The target is acylphosphatase from Thermoprotei: MLKGCIFISEASEKHLGRVVIRVRGIVQRVGFRYWIYKHAKKRSLAGFVKSEPDGSLLIVAEGPKKDLEYLIEVSREGPPSAVVEDIEVRWEDYKGEFQEFKIAF

The starting design is a nanobody, numbered sequentially along its chain: DVQLVESGGGSVQAGGSLRLSCAASGKTFRIYSNGWFRQAPGKEREGVAAGRWGGGKAYYADSVKGRFTVSLDNAENTVYLQMNSLKPEDTALYYCAAMLKSNLGEQIYTLRLYWGQGTQVTVSS

A model of the two together, with the target as the first chain:
């Protein structure tokens, strides 16, 4: 039976992760969501970026941990018109929840 | 509360050197990244240099490239701006800004921006 040969992905998931990022400051209406979307898509990350009612951005992303670290760095910097004052980062285990990266509304 | 404490400013002749220091107070906060800014009289504040810790490169304004160097001392939780070949146009109030990392739990942290009060650098011809 060949079913066991298909399942070798357990070791590859050790390099995958999930991150929840909250960005505060002057971060809405400055092109930040599209900035995040472009960088996440370039790294083939999956997840979303969303503006929150309190004026913050929420980013949830899954993929290779090195690419998630890159996304954290991009979120800390922000586009030229943004002022990032506070960023909260939570690492979680990979869940495989997302198929693509989207701007959520 | 967390403070950034700047030091090392002063007066120097053109061609001289100064080293600015910026230390983060508090045992639970680590410098994640830093930027140095300056403001001369009658001018807007401008970015001078920035450091990123964790494998990134330092960045410099064109007016200071080759003369200024940023560095970090992890043991002292202090960042430095080494300023060489100083010119009168470098005269300004210099500010340290830093993202300080604070761990909130096993896999959660914040990065928050703090500003120092500034230290004066005066370069005479």
């Amino acid at each position: 039976m060949l079913k066991g040969c298909i399942f070798i992905s357990e070791a590859s998931e050790k390099h995958l992760g999930r991150v929840v990022i909250r960005v505060r400051g002057i971060v809405q209406r400055v092109g930040f969501r599209y900035w995040i979307y472009k960088h996440a898509k370039k790294r083939s990350l999956a997840g979303f970026v969303k503006s929150e009612p309190d004026g913050s951005l929420l980013i949830v992303a899954e993929g290779p941990k090195k690419d998630l670290e890159y996304l954290i760095e991009v979120s800390r910097e922000g586009p030229p018109s943004a002022v990032v004052e506070d960023i909260e980062v939570r690492w979680e285990d990979y869940k495989g929840e997302f198929q693509e990266f989207k701007i959520a509304f | 509360d967390v403070q950034l404490v700047e030091s090392g400013g002063g007066s120097v002749q053109a061609g001289g050197s100064l080293r600015l220091s910026c230390a983060a107070s508090g045992k639970t906060f680590r410098i994640y990244s830093n930027g140095w800014f300056r403001q001369a009289p009658g001018k807007e504040r401008e970015g001078v240099a920035a450091g990123r810790w964790g494998g990134g490169k330092a960045y410099y304004a064109d007016s200071v490239k080759g003369r200024f160097t940023v560095s970090l001392d992890n043991a002292e939780n202090t960042v430095y701006l080494q300023m060489n070949s100083l010119k009168p146009e470098d005269t300004a109030l210099y500010y340290c800004a830093a993202m300080l990392k604070s761990n909130l739990g096993e896999q959660i942290y914040t990065l928050r921006l703090y500003w120092g009060q500034g230290t004066q650098v005066t370069v005479s011809s």

Every structure and outcome here is a computed prediction, not a measurement of binding.

## Mutant 1

The binder's Y32, in CDR1, hydrogen-bonds to E73 and packs against R76, both on a target helix. What does Y32R do?

Prediction: The mutant ranks far below the starting design, and the model cannot place it with confidence. Arginine might pair with the target's E73, but it probably suffers from losing the ring and bringing a positive charge beside R76.

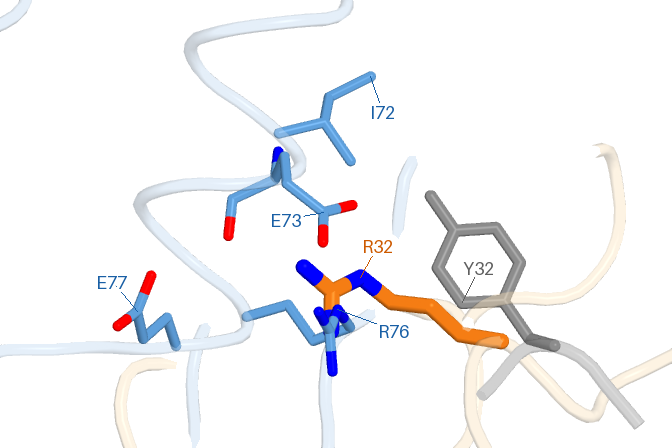
Y32R overlaid on the starting pose near target E73 and R76, with the old side chain gray, the new one orange and target residues blue. Dashes in these pictures mark polar contacts in a single prediction; the text follows the consensus of the predictions, so the two can differ.

## Mutant 2

In CDR3, Y109 packs against the target's V89 and shares a backbone hydrogen bond with it, while R112 forms a salt bridge with the target's D86. How does Y109W + R112Y fare?

Prediction: It ranks far lower than the starting design, with no reliable pose. The lost charge pair or the added bulk could be responsible.

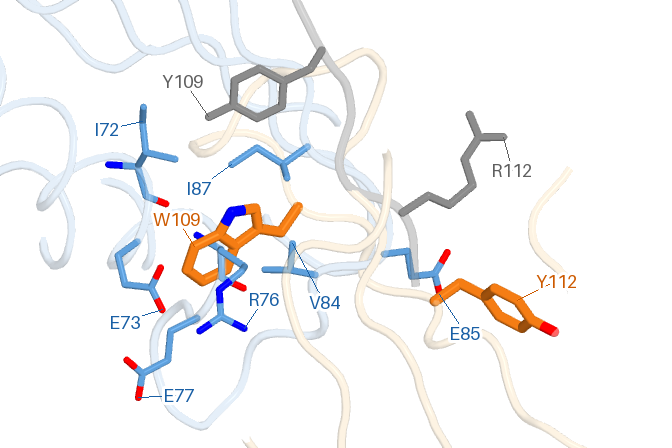
Y109W + R112Y overlaid on the starting pose, with target I72, R76, E85 and I87.

## Mutant 3

Y109F removes only the hydroxyl from the binder's ring that lies against target V89. Does that matter?

Prediction: The ranking hardly moves, and the starting design is kept. F109 retains both the packing and the backbone bond, which suggests that the hydroxyl contributes little.

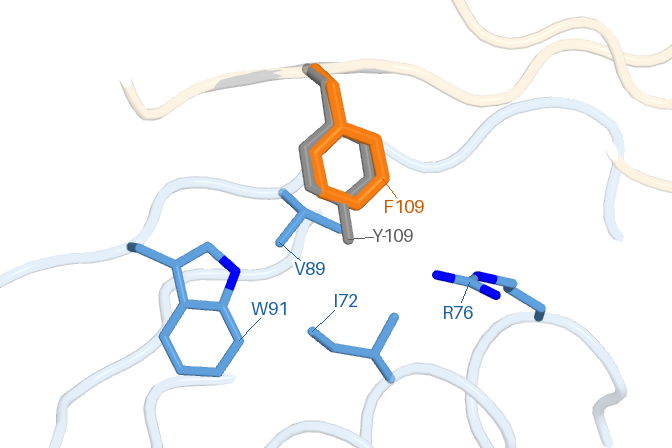
Y109F with target I72, R76, V89 and W91.

## Mutant 4

L113 in CDR3 rests against E85 on a target strand, and their backbones are hydrogen-bonded. What follows from L113V?

Prediction: This mutant ranks lower than the starting design, and its pose is uncertain. Valine is shorter than leucine and branches closer to the backbone, so it may fit this spot less well.

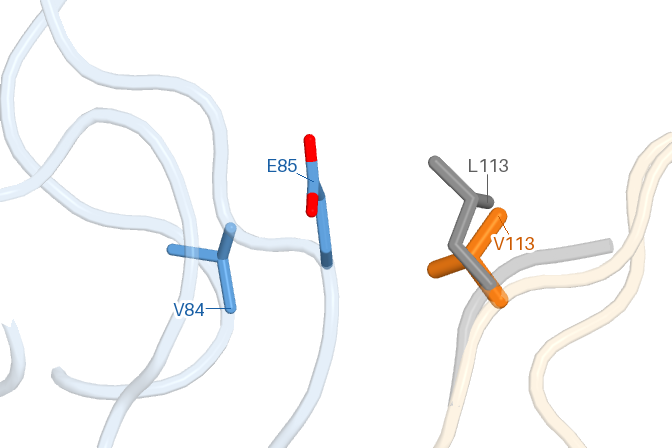
L113V beside target V84 and E85.

## Mutant 5

G54 and G55 in CDR2 make no lasting contact with the target. In CDR3, Q107 packs on the target's W91 and bonds to its backbone, and I108 lies against the target's R90. Where does G54N + G55T + Q107Y + I108T rank?

Prediction: It ranks higher and becomes the best design so far. Y107 keeps both contacts with W91, T108 packs on the target's E88 instead of R90, N54 grazes the target's E73, and T55 has no stable contact. The binder's S33 loses a hydrogen bond to target R76. An aromatic neighbor for W91 or a polar one for E73 may help, but no single change can take the credit.

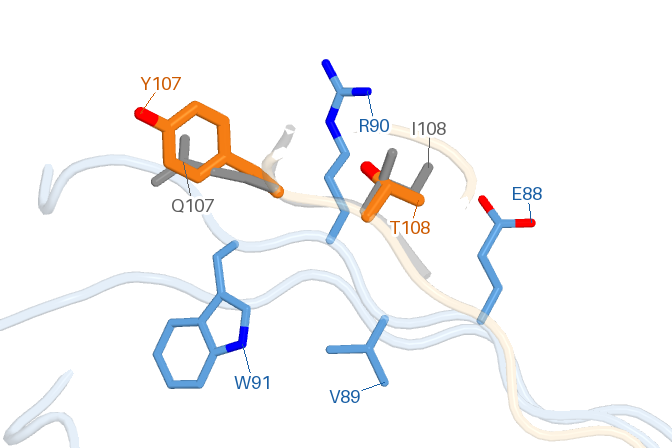
Q107Y + I108T along target E88, V89, R90 and W91.

## Mutant 6

A58 in CDR2 has no regular partner on the target, while M99 in CDR3 packs against target R76. What is the effect of A58T + M99F?

Prediction: The pair ranks higher, and both changes are carried forward. T58 still makes no lasting contact, but F99 touches the target's V84 as well as R76. Broader nonpolar packing is a plausible reason, though the two changes are not separated.

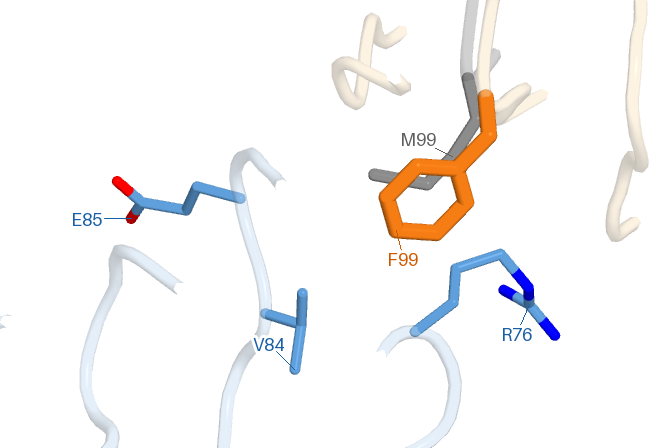
M99F with target R76, V84 and E85.

## Mutant 7

The binder's Y32 touches target E73 and R76, and its Y109 pairs with target V89. How does Y32W + Y109F, which keeps both positions aromatic, compare with the best design so far?

Prediction: It ranks much lower. The pose shifts, neither new residue stays in contact with the target, and the binder's Y107 stops packing on target W91. Since Y109F alone is tolerated in mutant 3, suspicion falls on Y32W, whose larger ring lacks the hydroxyl that can bond to E73.

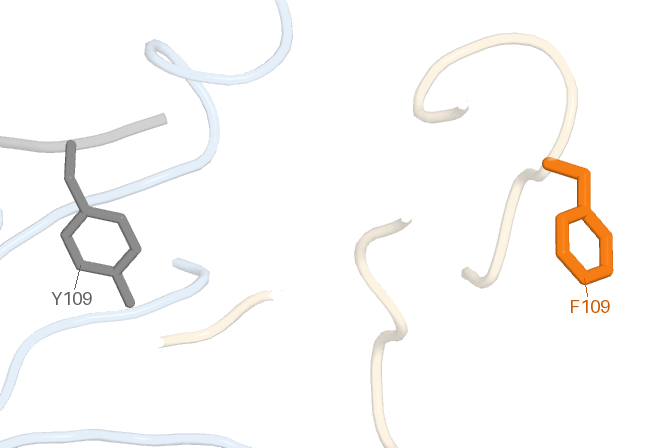
Y109F, with the earlier binder overlaid on the mutant's pose and no target residues drawn.

## Mutant 8

In the best design so far, the binder's R52, in CDR2, packs on target E73 and forms a salt bridge with it. F99 touches the target's R76 and V84, while Y107 and L113 pack and make backbone bonds with the target's W91 and E85, respectively. What comes of R52Y + F99Y + Y107S + L113T?

Prediction: The mutant ranks far lower, and no dependable pose emerges. L113T is one suspect, as threonine has much the same shape as the valine in mutant 4, but the other changes may contribute.

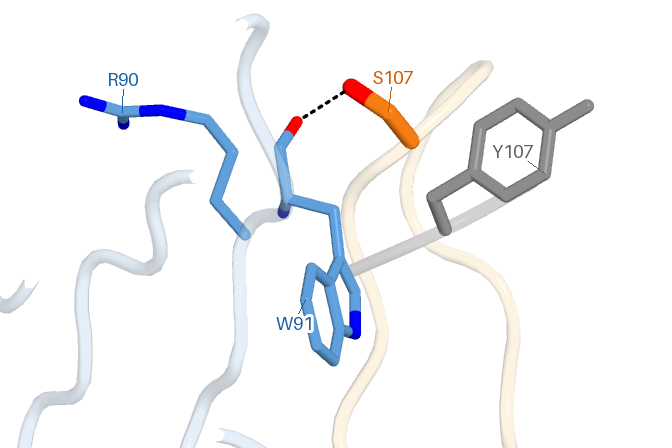
Y107S near target R90 and W91.

## Mutant 9

The binder's Y107, Y109, T110 and L113 lie along the target strand, against W91, V89, E88 and E85 in turn. How does Y107G + Y109R + T110D + L113I rank?

Prediction: It falls far below the best design so far and cannot be confidently placed. Glycine may loosen the strand pairing, arginine puts a charge by nonpolar V89, aspartate may repel E88, and isoleucine branches near the backbone as valine does. Their effects cannot be untangled here.

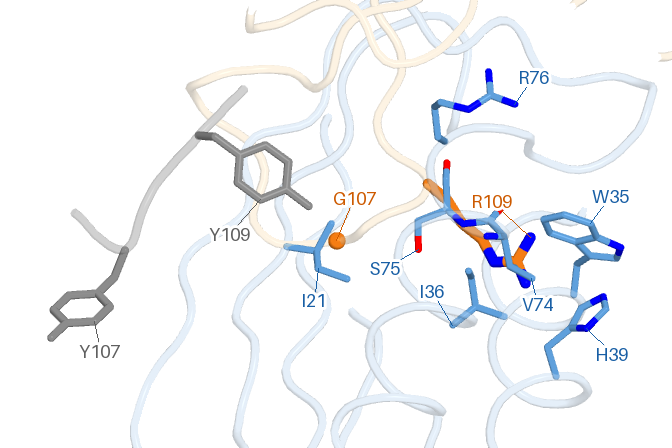
Y107G + Y109R overlaid on the earlier pose, with target residues including W35, H39 and R76.

## Mutant 10

The binder's S33, in CDR1, only brushes target R76, and R52 has its salt bridge with target E73. In CDR3, S102 has no lasting contact and Y109 pairs with target V89. What does S33V + R52H + S102R + Y109F do?

Prediction: It ranks about level and is not adopted. V33 packs on R76, H52 lightly touches E73 and R76, R102 finds no partner, and F109 keeps the V89 contacts. The salt bridge and the binder's Y32 hydrogen bond to E73 both disappear, so either they are dispensable here or other changes compensate.

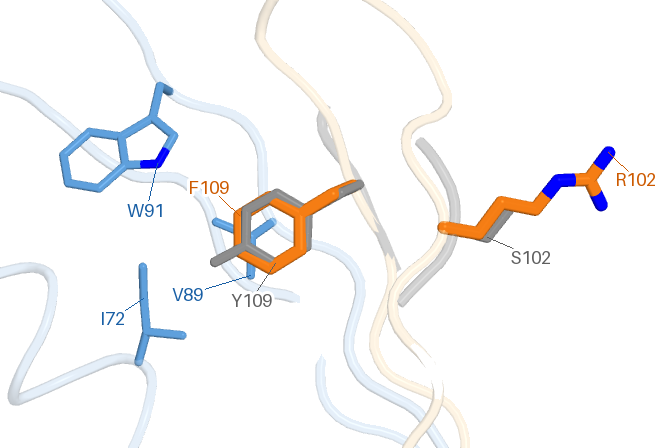
S102R + Y109F, with target I72, V89 and W91.

## Mutant 11

R52N on its own puts a short, neutral side chain in place of the binder's arginine that packs and pairs with target E73. What is the result?

Prediction: The mutant ranks higher and is now the best design so far. N52 hydrogen-bonds to E73, and its neighbors on the binder gain contacts too: N54 bonds to E73, Y32 packs against it, and S33 regains its bond to target R76. The smaller side chain probably lets both loops settle onto the helix, while removing a positive charge near R76.

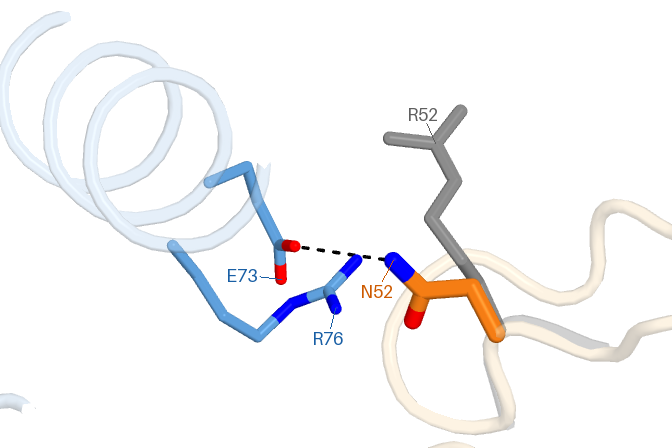
R52N with target E73 and R76.

## Mutant 12

The binder's S33 now hydrogen-bonds to target R76. How does S33N, another polar residue, compare?

Prediction: It ranks lower than the best design so far. N33 packs against R76 without the hydrogen bond, perhaps because its longer side chain misplaces the accepting oxygen. Valine is tolerated in mutant 10, but the design it is compared with already lacks this bond.

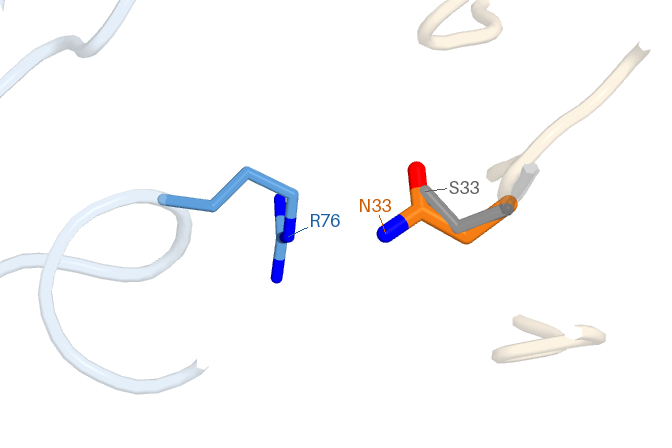
S33N beside target R76.

## Mutant 13

The binder's Y107 packs against target W91, and their backbones are hydrogen-bonded. What happens with Y107S alone?

Prediction: The ranking is essentially unchanged, so Y107 stays. S107 keeps both contacts and adds a hydrogen bond to the backbone of W91, while the binder's T108 gains packing on target R90. Backbone pairing seems to matter more here than the ring, making Y107S an unlikely sole cause of the drop in mutant 8.

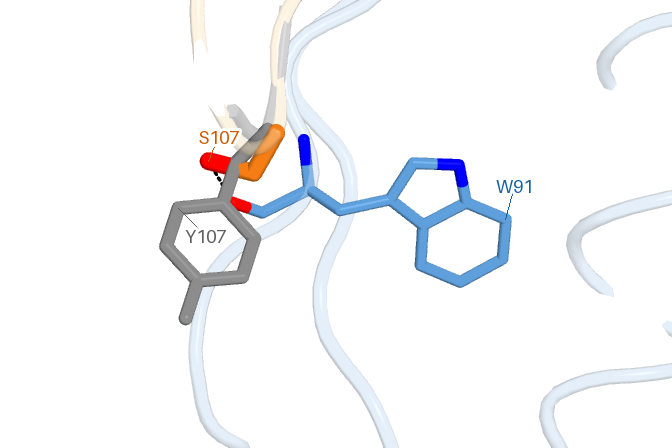
Y107S beside target W91.

## Mutant 14

The binder's Y32 hydrogen-bonds to target E73 and now packs on both E73 and R76. Y32S keeps a hydroxyl on a much shorter side chain, so where does it rank?

Prediction: It ranks far lower. S32 has no lasting contact, the binder's T55 loses its packing on E73, and its L111 no longer packs on the target's R76 and I87. The tyrosine ring appears both to carry the hydroxyl out to E73 and to support the surrounding interface.

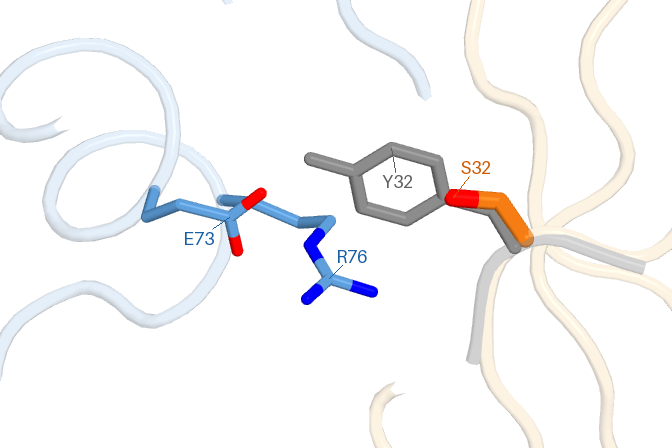
Y32S with target E73 and R76.

## Mutant 15

With the binder's Y32 against target E73 and R76, and its Y109 paired with target V89, what does Y32E + Y109W do?

Prediction: The ranking is much lower, despite new contacts. E32 forms a salt bridge with R76, W109 keeps the V89 contacts and reaches target I72, and the binder's R112 gains packing on target D86. However, the binder's N52, N54 and T55 all lose their contacts with E73. Glutamate may repel E73 and disturb this cluster, although a cost from tryptophan cannot be excluded.

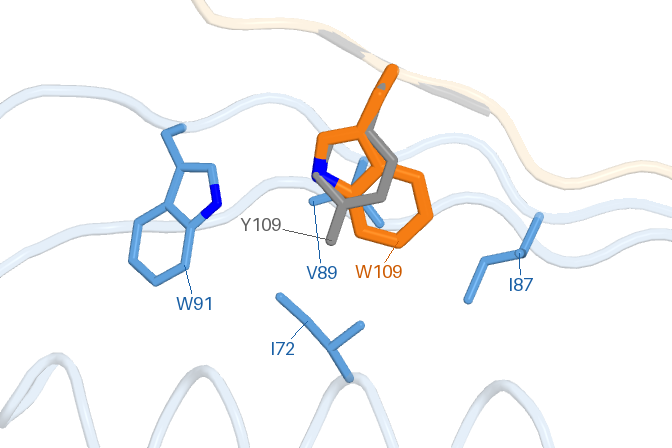
Y109W among target I72, I87, V89 and W91.

## Mutant 16

In CDR3, F99 packs on the target's R76 and V84, E106 has no stable contact, Y107 pairs with the target's W91, and T110 rests on the target's E88. How does F99M + E106P + Y107N + T110V fare?

Prediction: It ranks about the same and is not carried forward. M99, N107 and V110 preserve the contacts of the residues they replace, P106 makes none that last, and the binder's T108 gains packing on target R90. Methionine also reaches V84 here, so that contact does not seem to require a ring.

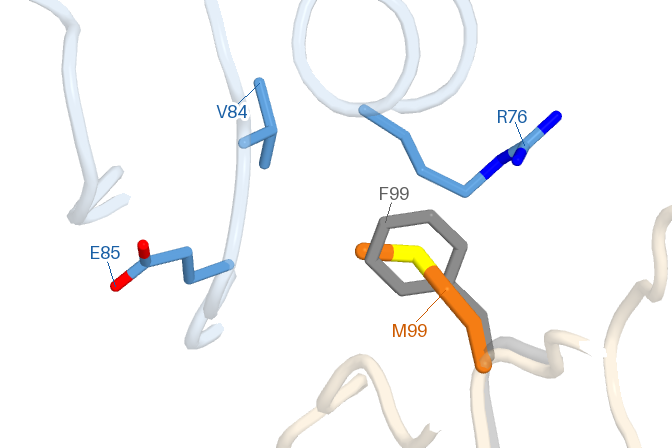
F99M with target R76, V84 and E85.

## What the predictions favor

The best design overall is mutant 11, carrying R52N + G54N + G55T + A58T + M99F + Q107Y + I108T. It ranks far higher than the starting design, with a confidently predicted interface.

Its sequence is: DVQLVESGGGSVQAGGSLRLSCAASGKTFRIYSNGWFRQAPGKEREGVAAGNWNTGKTYYADSVKGRFTVSLDNAENTVYLQMNSLKPEDTALYYCAAFLKSNLGEYTYTLRLYWGQGTQVTVSS

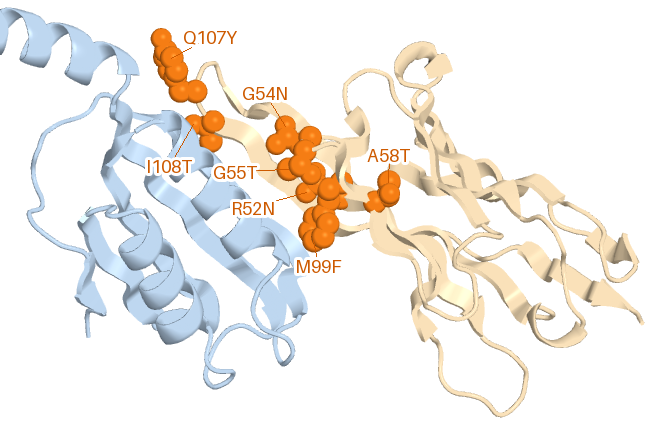
The final complex, with the target pale blue, the binder pale orange and the side chains that differ from the start as orange spheres.

At the target helix, the predictions favor tyrosine at binder position 32, bonding to E73 and packing on R76. Every mutant that replaces it ranks far lower, with arginine and serine tested alone. Around it they favor small, neutral, polar binder residues: S33 bonding to R76, and N52, N54 and T55 gathered at E73. Of these, only S33 and N52 are supported by single changes. Binder position 99 suits a sizable nonpolar side chain, phenylalanine or methionine, against target R76 and V84.

Along the target strand, the predictions favor keeping the backbone bonds from binder positions 107, 109, 111 and 113 to W91, V89, I87 and E85. Position 107 accepts varied side chains, while 109 suits tyrosine or phenylalanine. The binder's L111, packed on target R76 and I87, and R112, paired with target D86, seem worth keeping, although L111 is never varied and R112 never alone. Leucine is preferred at 113, where every mutant with a side chain branched next to the backbone ranks lower. The predictions also caution against trading the neutral contacts around target E73 for a salt bridge from binder position 32 or 52.